# Design review: a minibinder against a zinc finger CGNR domain-containing protein

The starting design is a 70-residue minibinder that lays two helices against its target, a zinc finger CGNR domain-containing protein. All structures and binding effects described here are computed, not measured.

Target sequence: MSKIAEGAEAAETGGAVEIPEFRAGSGRLSLDFIRTLRWRGSEDADEELATPEALIAWVRLLGPYAPDAAIPAPTSRTLRAAHETRETVHALLQAARTTTVADCPQDARKLLNKMASAPTPHPVLDAHGTLTHTAADPIAATLAAIARDALDLATSPLLARVRDCAGPNCGAWFLDTSRPGTRRWCSMDRCGNQAKKSTWRSRHPNAG

Starting design: QDDDFFDFFKIFYKLFVSEVKFIFRKHREKKKDGGGDDDDLDDEIYYLFKQYKNRIKYYLDFDKLEDEEQ

A model of the two together, with the target as the first chain:
Amino acid sequence: MSKIAEGAEAAETGGAVEIPEFRAGSGRLSLDFIRTLRWRGSEDADEELATPEALIAWVRLLGPYAPDAAIPAPTSRTLRAAHETRETVHALLQAARTTTVADCPQDARKLLNKMASAPTPHPVLDAHGTLTHTAADPIAATLAAIARDALDLATSPLLARVRDCAGPNCGAWFLDTSRPGTRRWCSMDRCGNQAKKSTWRSRHPNAG
Amino acid sequence: QDDDFFDFFKIFYKLFVSEVKFIFRKHREKKKDGGGDDDDLDDEIYYLFKQYKNRIKYYLDFDKLEDEEQ
Repeated sequence: MSKIAEGAEAAETGGAVEIPEFRAGSGRLSLDFIRTLRWRGSEDADEELATPEALIAWVRLLGPYAPDAAIPAPTSRTLRAAHETRETVHALLQAARTTTVADCPQDARKLLNKMASAPTPHPVLDAHGTLTHTAADPIAATLAAIARDALDLATSPLLARVRDCAGPNCGAWFLDTSRPGTRRWCSMDRCGNQAKKSTWRSRHPNAG
Repeated sequence: QDDDFFDFFKIFYKLFVSEVKFIFRKHREKKKDGGGDDDDLDDEIYYLFKQYKNRIKYYLDFDKLEDEEQ
């Protein structure tokens, strides 16, 4: 669903909690998480994790839990930890991509190590052969999994395959695991098709 | 406790400083190549400052939600 439809619903109620249309499919949990500050670095930057309901919705969509799993409302401490984790993950990956992982701020590195040491979701195979995951605190466990993913990606040869989306109004990072290694958009449905409909085809091929 | 506030403020301040250094380094590299626009630098710093201000706002908004739930 488009943001236009979400905006129309918000205008109708004036105070109803709106859930952003989160973008999955970056290839890594940590990359899916940092894109929740949309259009980072621009005038139009948009905080998608602005409410407890938005964070719950993100964890339900991107986390490994069963669709009907209970996800208790986060405390204010957990909400703040989500923002802190996201920004420290971004700082780590930015340093790793542009200079060296050692240039990541010391406090960010220490925070991510602490987060990564916390319990992550536990796999459980049910009697029907379906793999699910559980956690005592599903949101905190997902943040720990995000931190572990970020540390792994930042120190992996796969980092060389992290790309900026070529979409004209995107710029989100994604992992290109395609065999040719030439994937240009973080999502065909949202960015690739939009670029093809706009003036993208008239732009210089390496402008993005 | 109030230590949590100071800990969160401290990390965001350090992240802000780190990103400012990155932006200046990137701009300096562009200037060596004959590119780079000072207006682009000013805009990037301004948007970064707005984003850090908003992070503090969300910290305070989240604290208010917990108080109202009690």

Binder helix 1 follows the target helix that runs from R77 towards T99. Its F8, I11, F12, L15 and F22 supply the packing, while D4 and K14 form salt bridges with target R77 and D107. On helix 2, Y47 rests on the target's G41–E43 loop, and F62 sits among target A50, L79 and H83. Binder R55 and D63 pair with target E87 and R80, and binder E66 hydrogen-bonds to target S76.

## F12W, Y47R and D63L

This mutant ranks far worse than the starting design. It has no reliable pose, so only the old contacts offer clues. Tryptophan may crowd target H83, E84 and E87, arginine replaces a ring lying on the target loop, and leucine cannot keep the salt bridge to target R80.

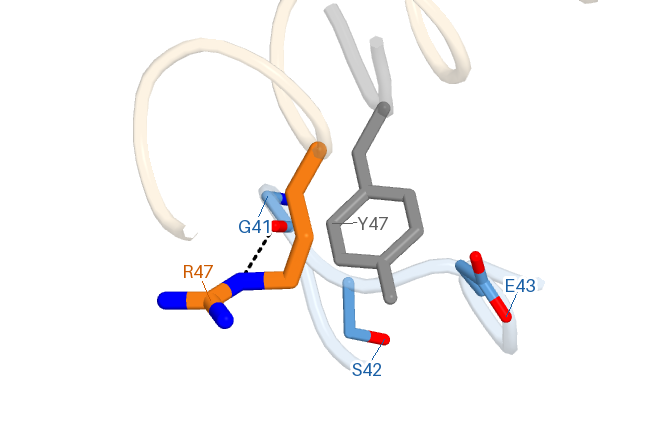
Y47R beside target G41, S42 and E43, with the old side chain gray, the new one orange and target residues blue. Only one of the repeated predictions is pictured each time, with dashes for its possible hydrogen bonds; the discussion ignores those that don't recur across predictions.

## D4E, F22V, D43R and F62V

Predicted binding is much weaker than for the starting design, and the binder's placement becomes uncertain. Valines replace two interface rings, one against target Q94 and T98 and the other around target L79 and H83. Losing both may cost too much packing, though no mutation is tested alone.

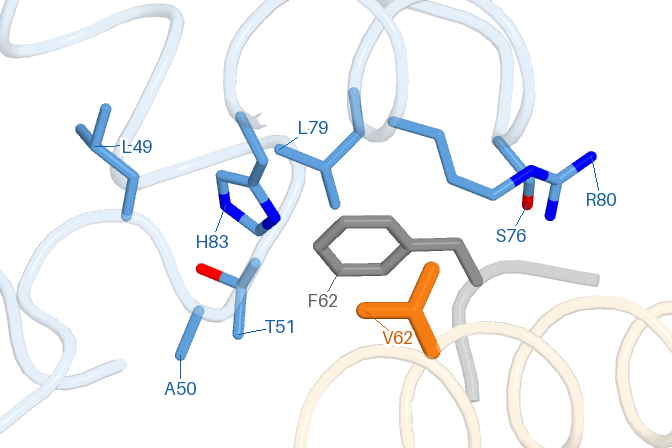
F62V among target A50, S76, L79, R80 and H83.

## I11L, S18F and F22V

Predicted affinity is much higher, and this mutant becomes the running best. On helix 1, S18 touched only target P105, whereas phenylalanine also reaches A91, Q94 and A95. Covering this largely nonpolar patch plausibly drives the gain, although the mutations are not separated. Binder L11 keeps isoleucine's partners, and V22 retains target Q94 but loses T98. Elsewhere, binder E19 gains a hydrogen bond to target H90, and binder R55 switches its salt bridge from target E87 to E47.

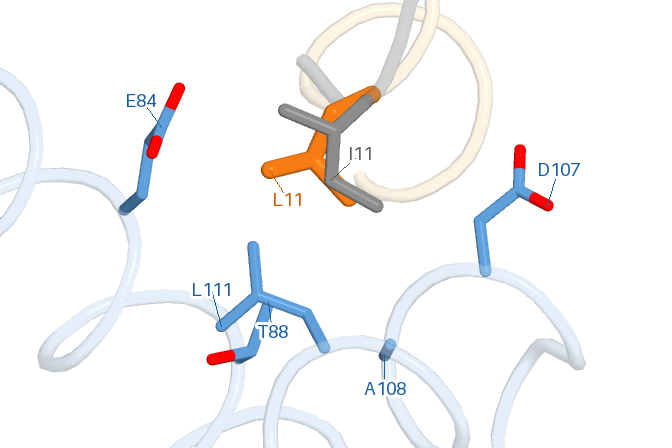
I11L against target E84, T88 and D107.

## L11W, Q51R and E66I

These mutations are predicted to weaken binding greatly, and no dependable pose emerges. Tryptophan may be too large for the space L11 fills between target E84, T88 and D107. On helix 2, R51 would bring positive charge near target R40, and I66 cannot make glutamate's side-chain hydrogen bond to target S76.

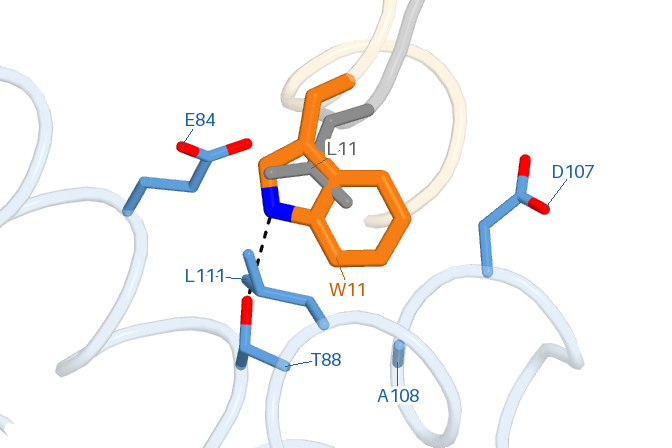
L11W with target E84, T88, D107, A108 and L111.

## D4E, Y46R, Y58L and Y59M

The mutant is superior by the score, and all four mutations carry forward. Binder D4 had no steady partner in the running best, but the longer glutamate bridges to target R77 and R80, a likely benefit. On helix 2, L58 gives up target H83, while M59 picks it up and keeps R80. Binder R46 makes no lasting contact, and binder R55 returns to target E87.

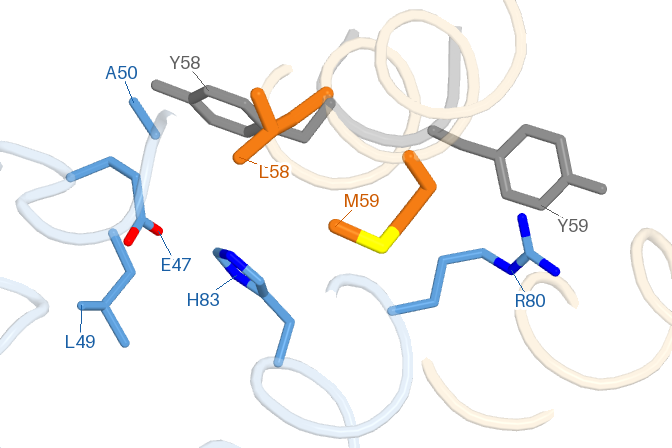
Y58L and Y59M near target E47, A50, R80 and H83.

## E4D, K14V, F18Y and L58E

Predicted affinity is lower than for the running best. The shorter D4 loses its salt bridges to target R77 and R80, and V14 loses the one to target D107. Y18 gains a hydrogen bond to the backbone of target A95 but stops packing against Q94. E58 only grazes target E47, another acid. Poorer charge pairing is a reasonable explanation.

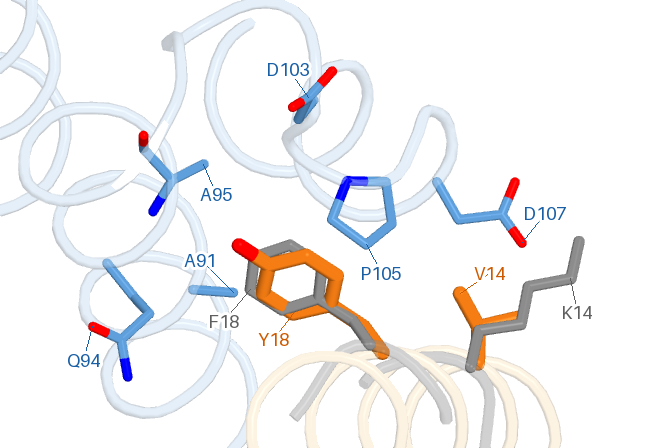
F18Y and K14V beside target A91, Q94, A95, P105 and D107.

## L15N, E19H and E66N

This combination ranks far worse and cannot be placed with confidence. L15 sat in the middle of helix 1 against target E87 and T88, where a polar asparagine may be costly to bury. The other mutations replace the glutamates that hydrogen-bonded to target H90, Q94 and S76.

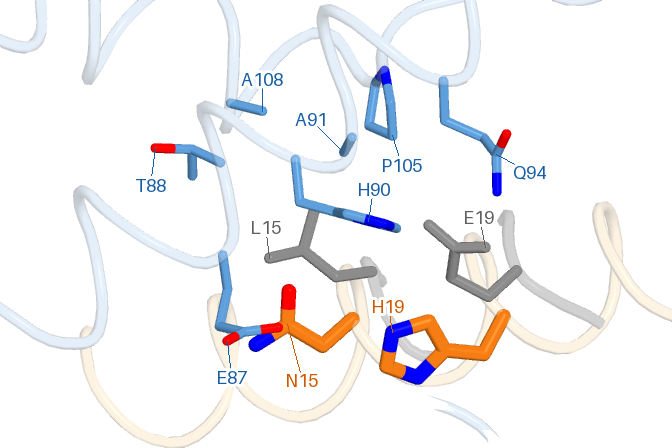
L15N and E19H laid onto the earlier design's pose, near target E87, T88, H90 and Q94.

## E4Q, F18T and D63N

Predicted binding is weaker. T18 reaches only target P105, giving up the ring's contacts with A91, Q94 and A95. Both acids become neutral amides, so Q4 just brushes target R80 and N63 holds it by a hydrogen bond instead of a salt bridge. Reduced packing and reduced charge attraction could each contribute.

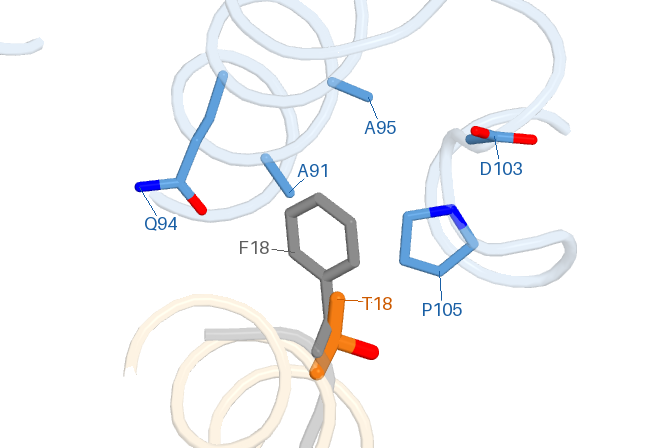
F18T facing target A91, Q94, A95 and P105.

## F12M, Y47N, R55T and K57T

Predicted affinity is about unchanged, so the running best stays. M12 keeps target E84 and E87 but loses H83, and N47 hydrogen-bonds to the backbone of target G41. T55 forfeits the salt bridge to target E87 but also removes a positive charge near target R40 and R86, effects that may cancel. Binder position 57 has no steady contact in either form.

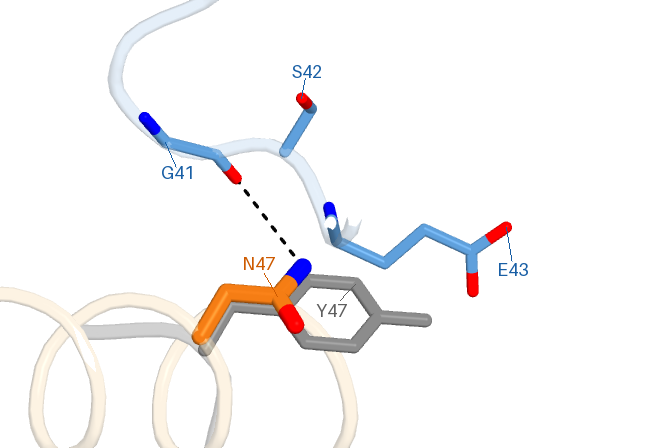
Y47N beside target G41, S42 and E43.

## E4Y, E19Y, M59S and E66R

By the score this mutant is far inferior, and its pose is unresolved. It replaces the glutamates that engaged target R77, R80, H90, Q94 and S76. Serine also offers much less surface than methionine to target R80 and H83. The damage cannot be assigned to one site.

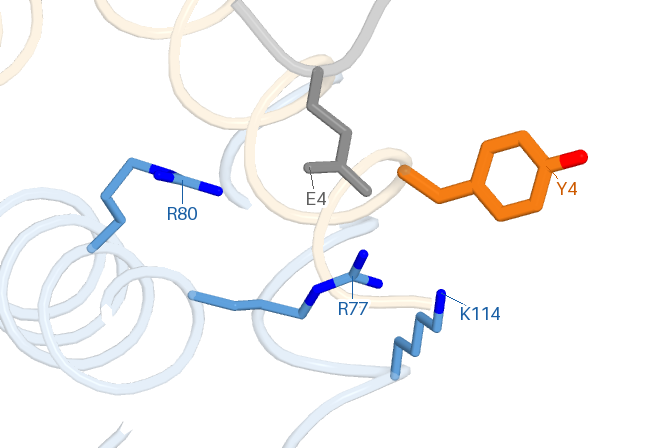
E4Y laid onto the earlier design's pose, near target R77, R80 and K114.

## E4F, F8M and E19D

The mutant ranks about level with the running best and is not kept. F4 trades salt bridges for packing against target R77, and M8 touches target E84 as well as R80. The shorter D19 loses the hydrogen bonds to target H90 and Q94. These polar contacts therefore appear dispensable here, perhaps because new packing compensates.

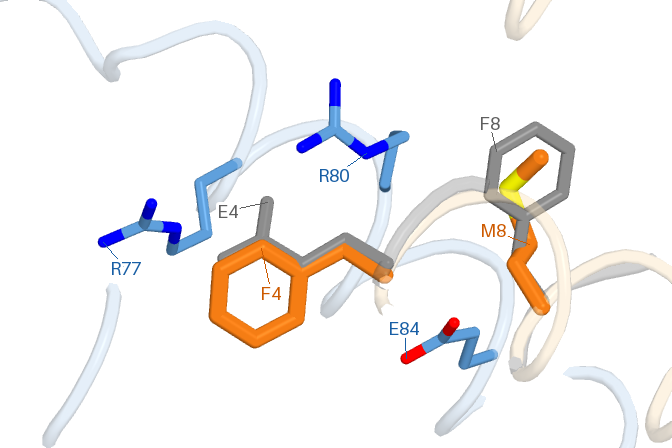
E4F and F8M against target R77, R80 and E84.

## F12M, F49E, F62V and D63E

Together these are predicted to strengthen binding, making this the running best. M12 and V62 both release target H83, which binder F8 and R55 now contact. V62 also leaves target A50 and sits against S76 and L79. E63 only skims target R80, without aspartate's salt bridge, and binder E49 has no steady partner. Repacking around target H83 may help, but the contacts do not clearly explain the gain.

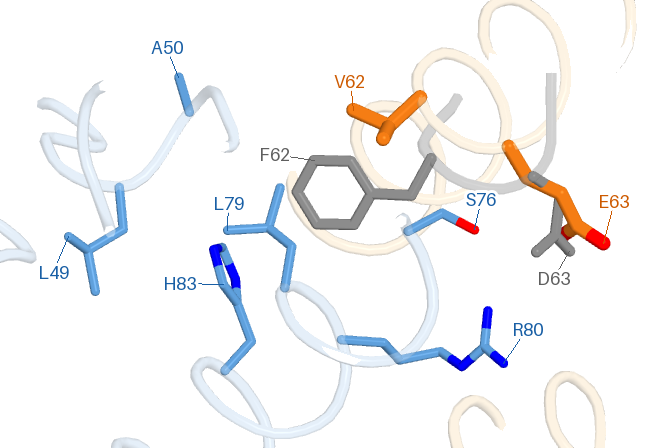
F62V and D63E among target A50, S76, L79, R80 and H83.

## F5E, M12H, V22Q and Y47L

Predicted affinity is far lower. E5 loses phenylalanine's packing against target R80, and neighbouring binder E4 loses its salt bridge to that arginine, suggesting that the ring helps position it. H12 and Q22 keep their predecessors' partners, though with more polar side chains. L47 stays on the target loop but loses G41.

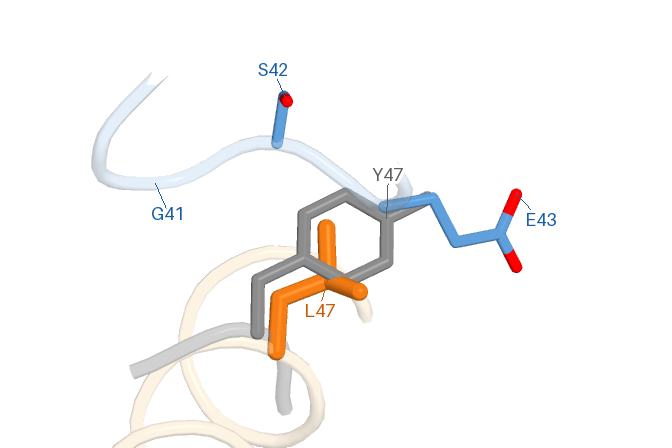
Y47L beside target G41, S42 and E43.

## E4Q, K50I, R55Q and E66Y

This set is predicted to weaken binding sharply. Q4 holds target R77 and R80 by hydrogen bonds instead of salt bridges, and Q55 scarcely reaches target E87. Y66 exchanges hydrogen bonding with target S76 for a bond to the backbone of P74. New packing from I50 against target S42 and E43 evidently does not offset the losses.

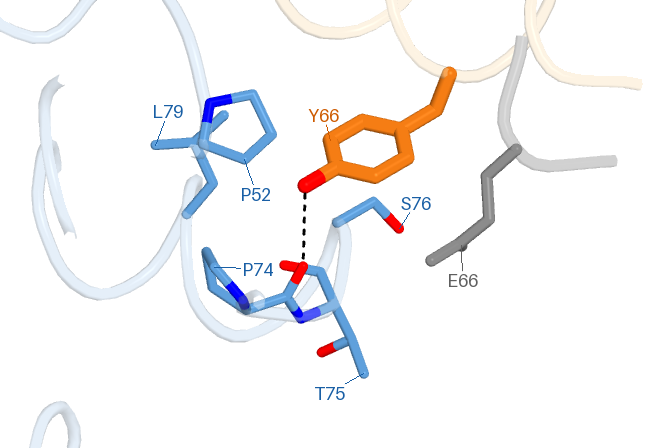
E66Y near target P74, T75 and S76.

## Y47N, D61K and L65E

Predicted binding is essentially the same, and the running best is retained. N47 again hydrogen-bonds to the backbone of target G41 while resting against S42 and E43, apparently a fair substitute for the ring. Binder positions 61 and 65 have no steady target contact before or after, which may explain why their charge changes are tolerated.

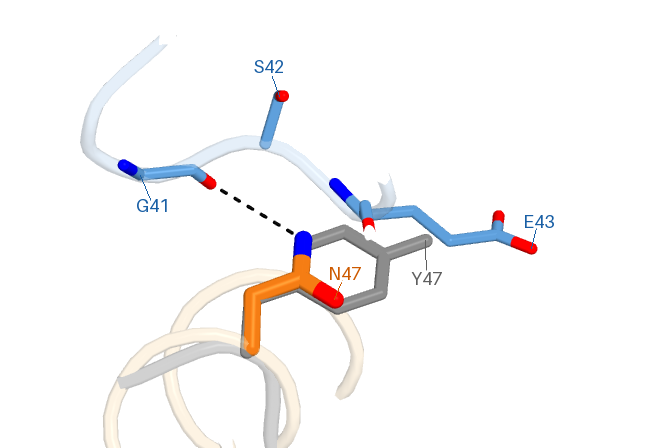
Y47N with target G41, S42 and E43.

## K14R, L15F, Q51E and R55Y

The mutant is far inferior by the score and has no trustworthy pose. Phenylalanine may overfill leucine's site between target E87, T88 and P105. Binder Q51 had hydrogen-bonded to the backbone of target S42, and glutamate would add negative charge beside that acidic loop. R14 could in principle still pair with target D107, but Y55 cannot form a salt bridge with target E87.

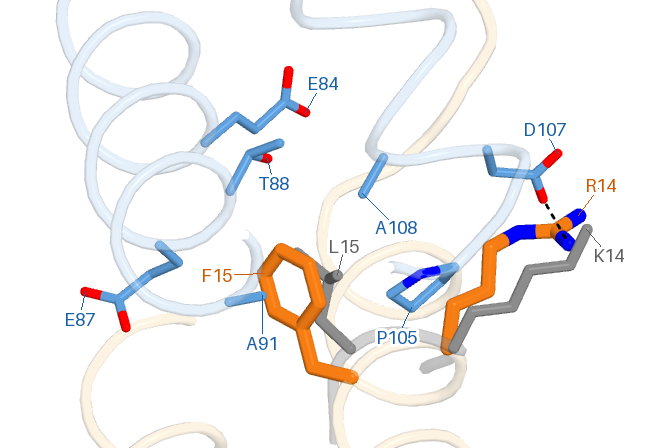
L15F and K14R near target E87, T88, P105 and D107.

## Y47N, R55T, V62A and E69A

The ranking hardly moves, and these mutations are not carried forward. N47 stays on target S42 and E43. T55 touches target H83 and again sheds both attractive and repulsive charge contacts. A62 only lightly meets target S76 and L79, and binder position 69 remains without a partner. These helix 2 sites seem to need little bulk.

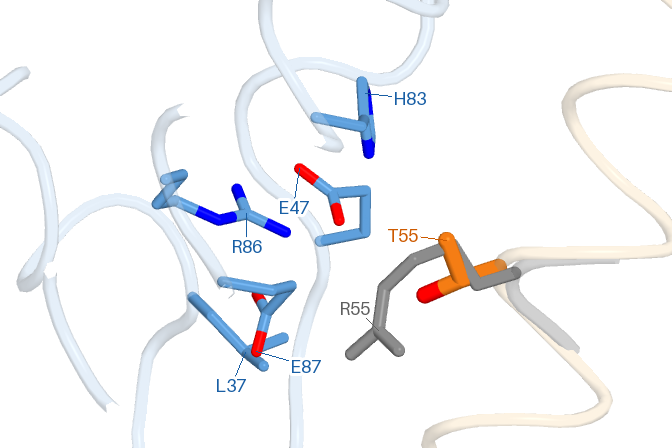
R55T among target E47, H83, R86 and E87.

## M12T, F18M, Y47N and E63L

Predicted binding is much weaker, and the pose shifts. T12 loses target E84 and E87, while M18 leaves target Q94 and A95 and picks up D103. N47 comes off the target loop, and L63 makes only glancing contact with target R80. Binder L11 and L15 both lose target T88. Since Y47N is tolerated in other mutants, disrupted helix 1 packing is a likelier cause, though E63L may contribute.

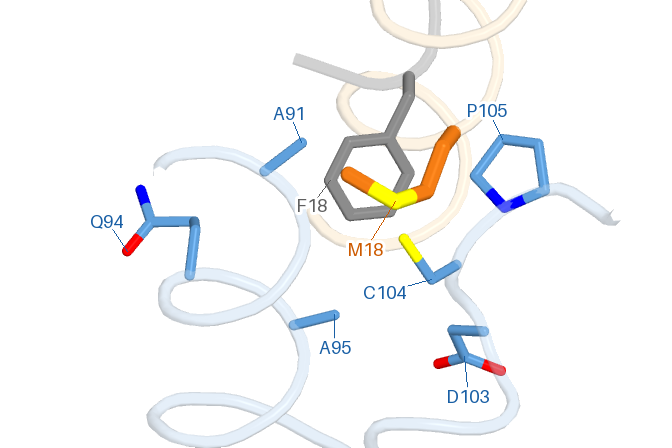
F18M beside target A91, Q94, A95, D103 and P105.

## The final design

The best design overall comes from the F12M, F49E, F62V and D63E mutant. It also carries D4E, I11L, S18F, F22V, Y46R, Y58L and Y59M. It ranks far better than the start, and its interface is predicted with confidence.

Final design: QDDEFFDFFKLMYKLFVFEVKVIFRKHREKKKDGGGDDDDLDDEIRYLEKQYKNRIKLMLDVEKLEDEEQ

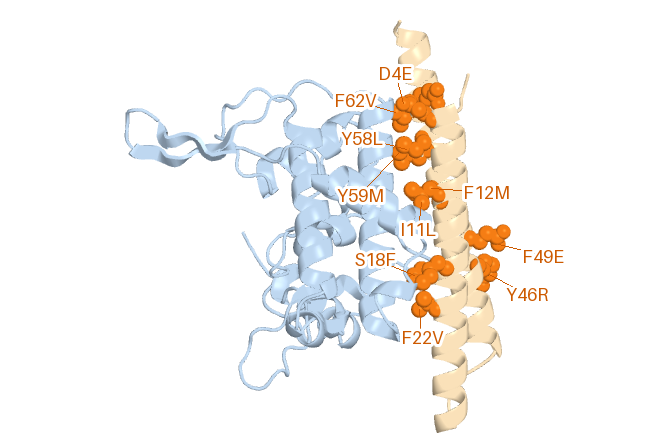
The final complex, with the target pale blue, the binder pale orange and side chains that differ from the start as orange spheres.

## What this target wants from a binder

Every mutant changes several residues, so preferences at single positions are inferences. The predictions favor a hydrophobic face on binder helix 1, with phenylalanine at 18 covering target A91, Q94, A95 and P105. They also favor leucines at 11 and 15 around target T88, methionine or phenylalanine at 12, and F5 against target R80.

Among polar contacts, they favor binder E66 at target S76, since every mutant replacing it ranks far worse. Binder K14 at target D107 and binder Q51 on the target loop also look worth keeping. Glutamate at binder position 4 suits target R77 and R80, although phenylalanine is tolerated in one combination. Helix 2 can accept smaller residues at 47, 55 and 62.

The predictions argue against aromatic residues at binder positions 11 and 15, asparagine at 15, and tryptophan, histidine or threonine at 12. They also disfavor replacing F18 with tyrosine, threonine or methionine.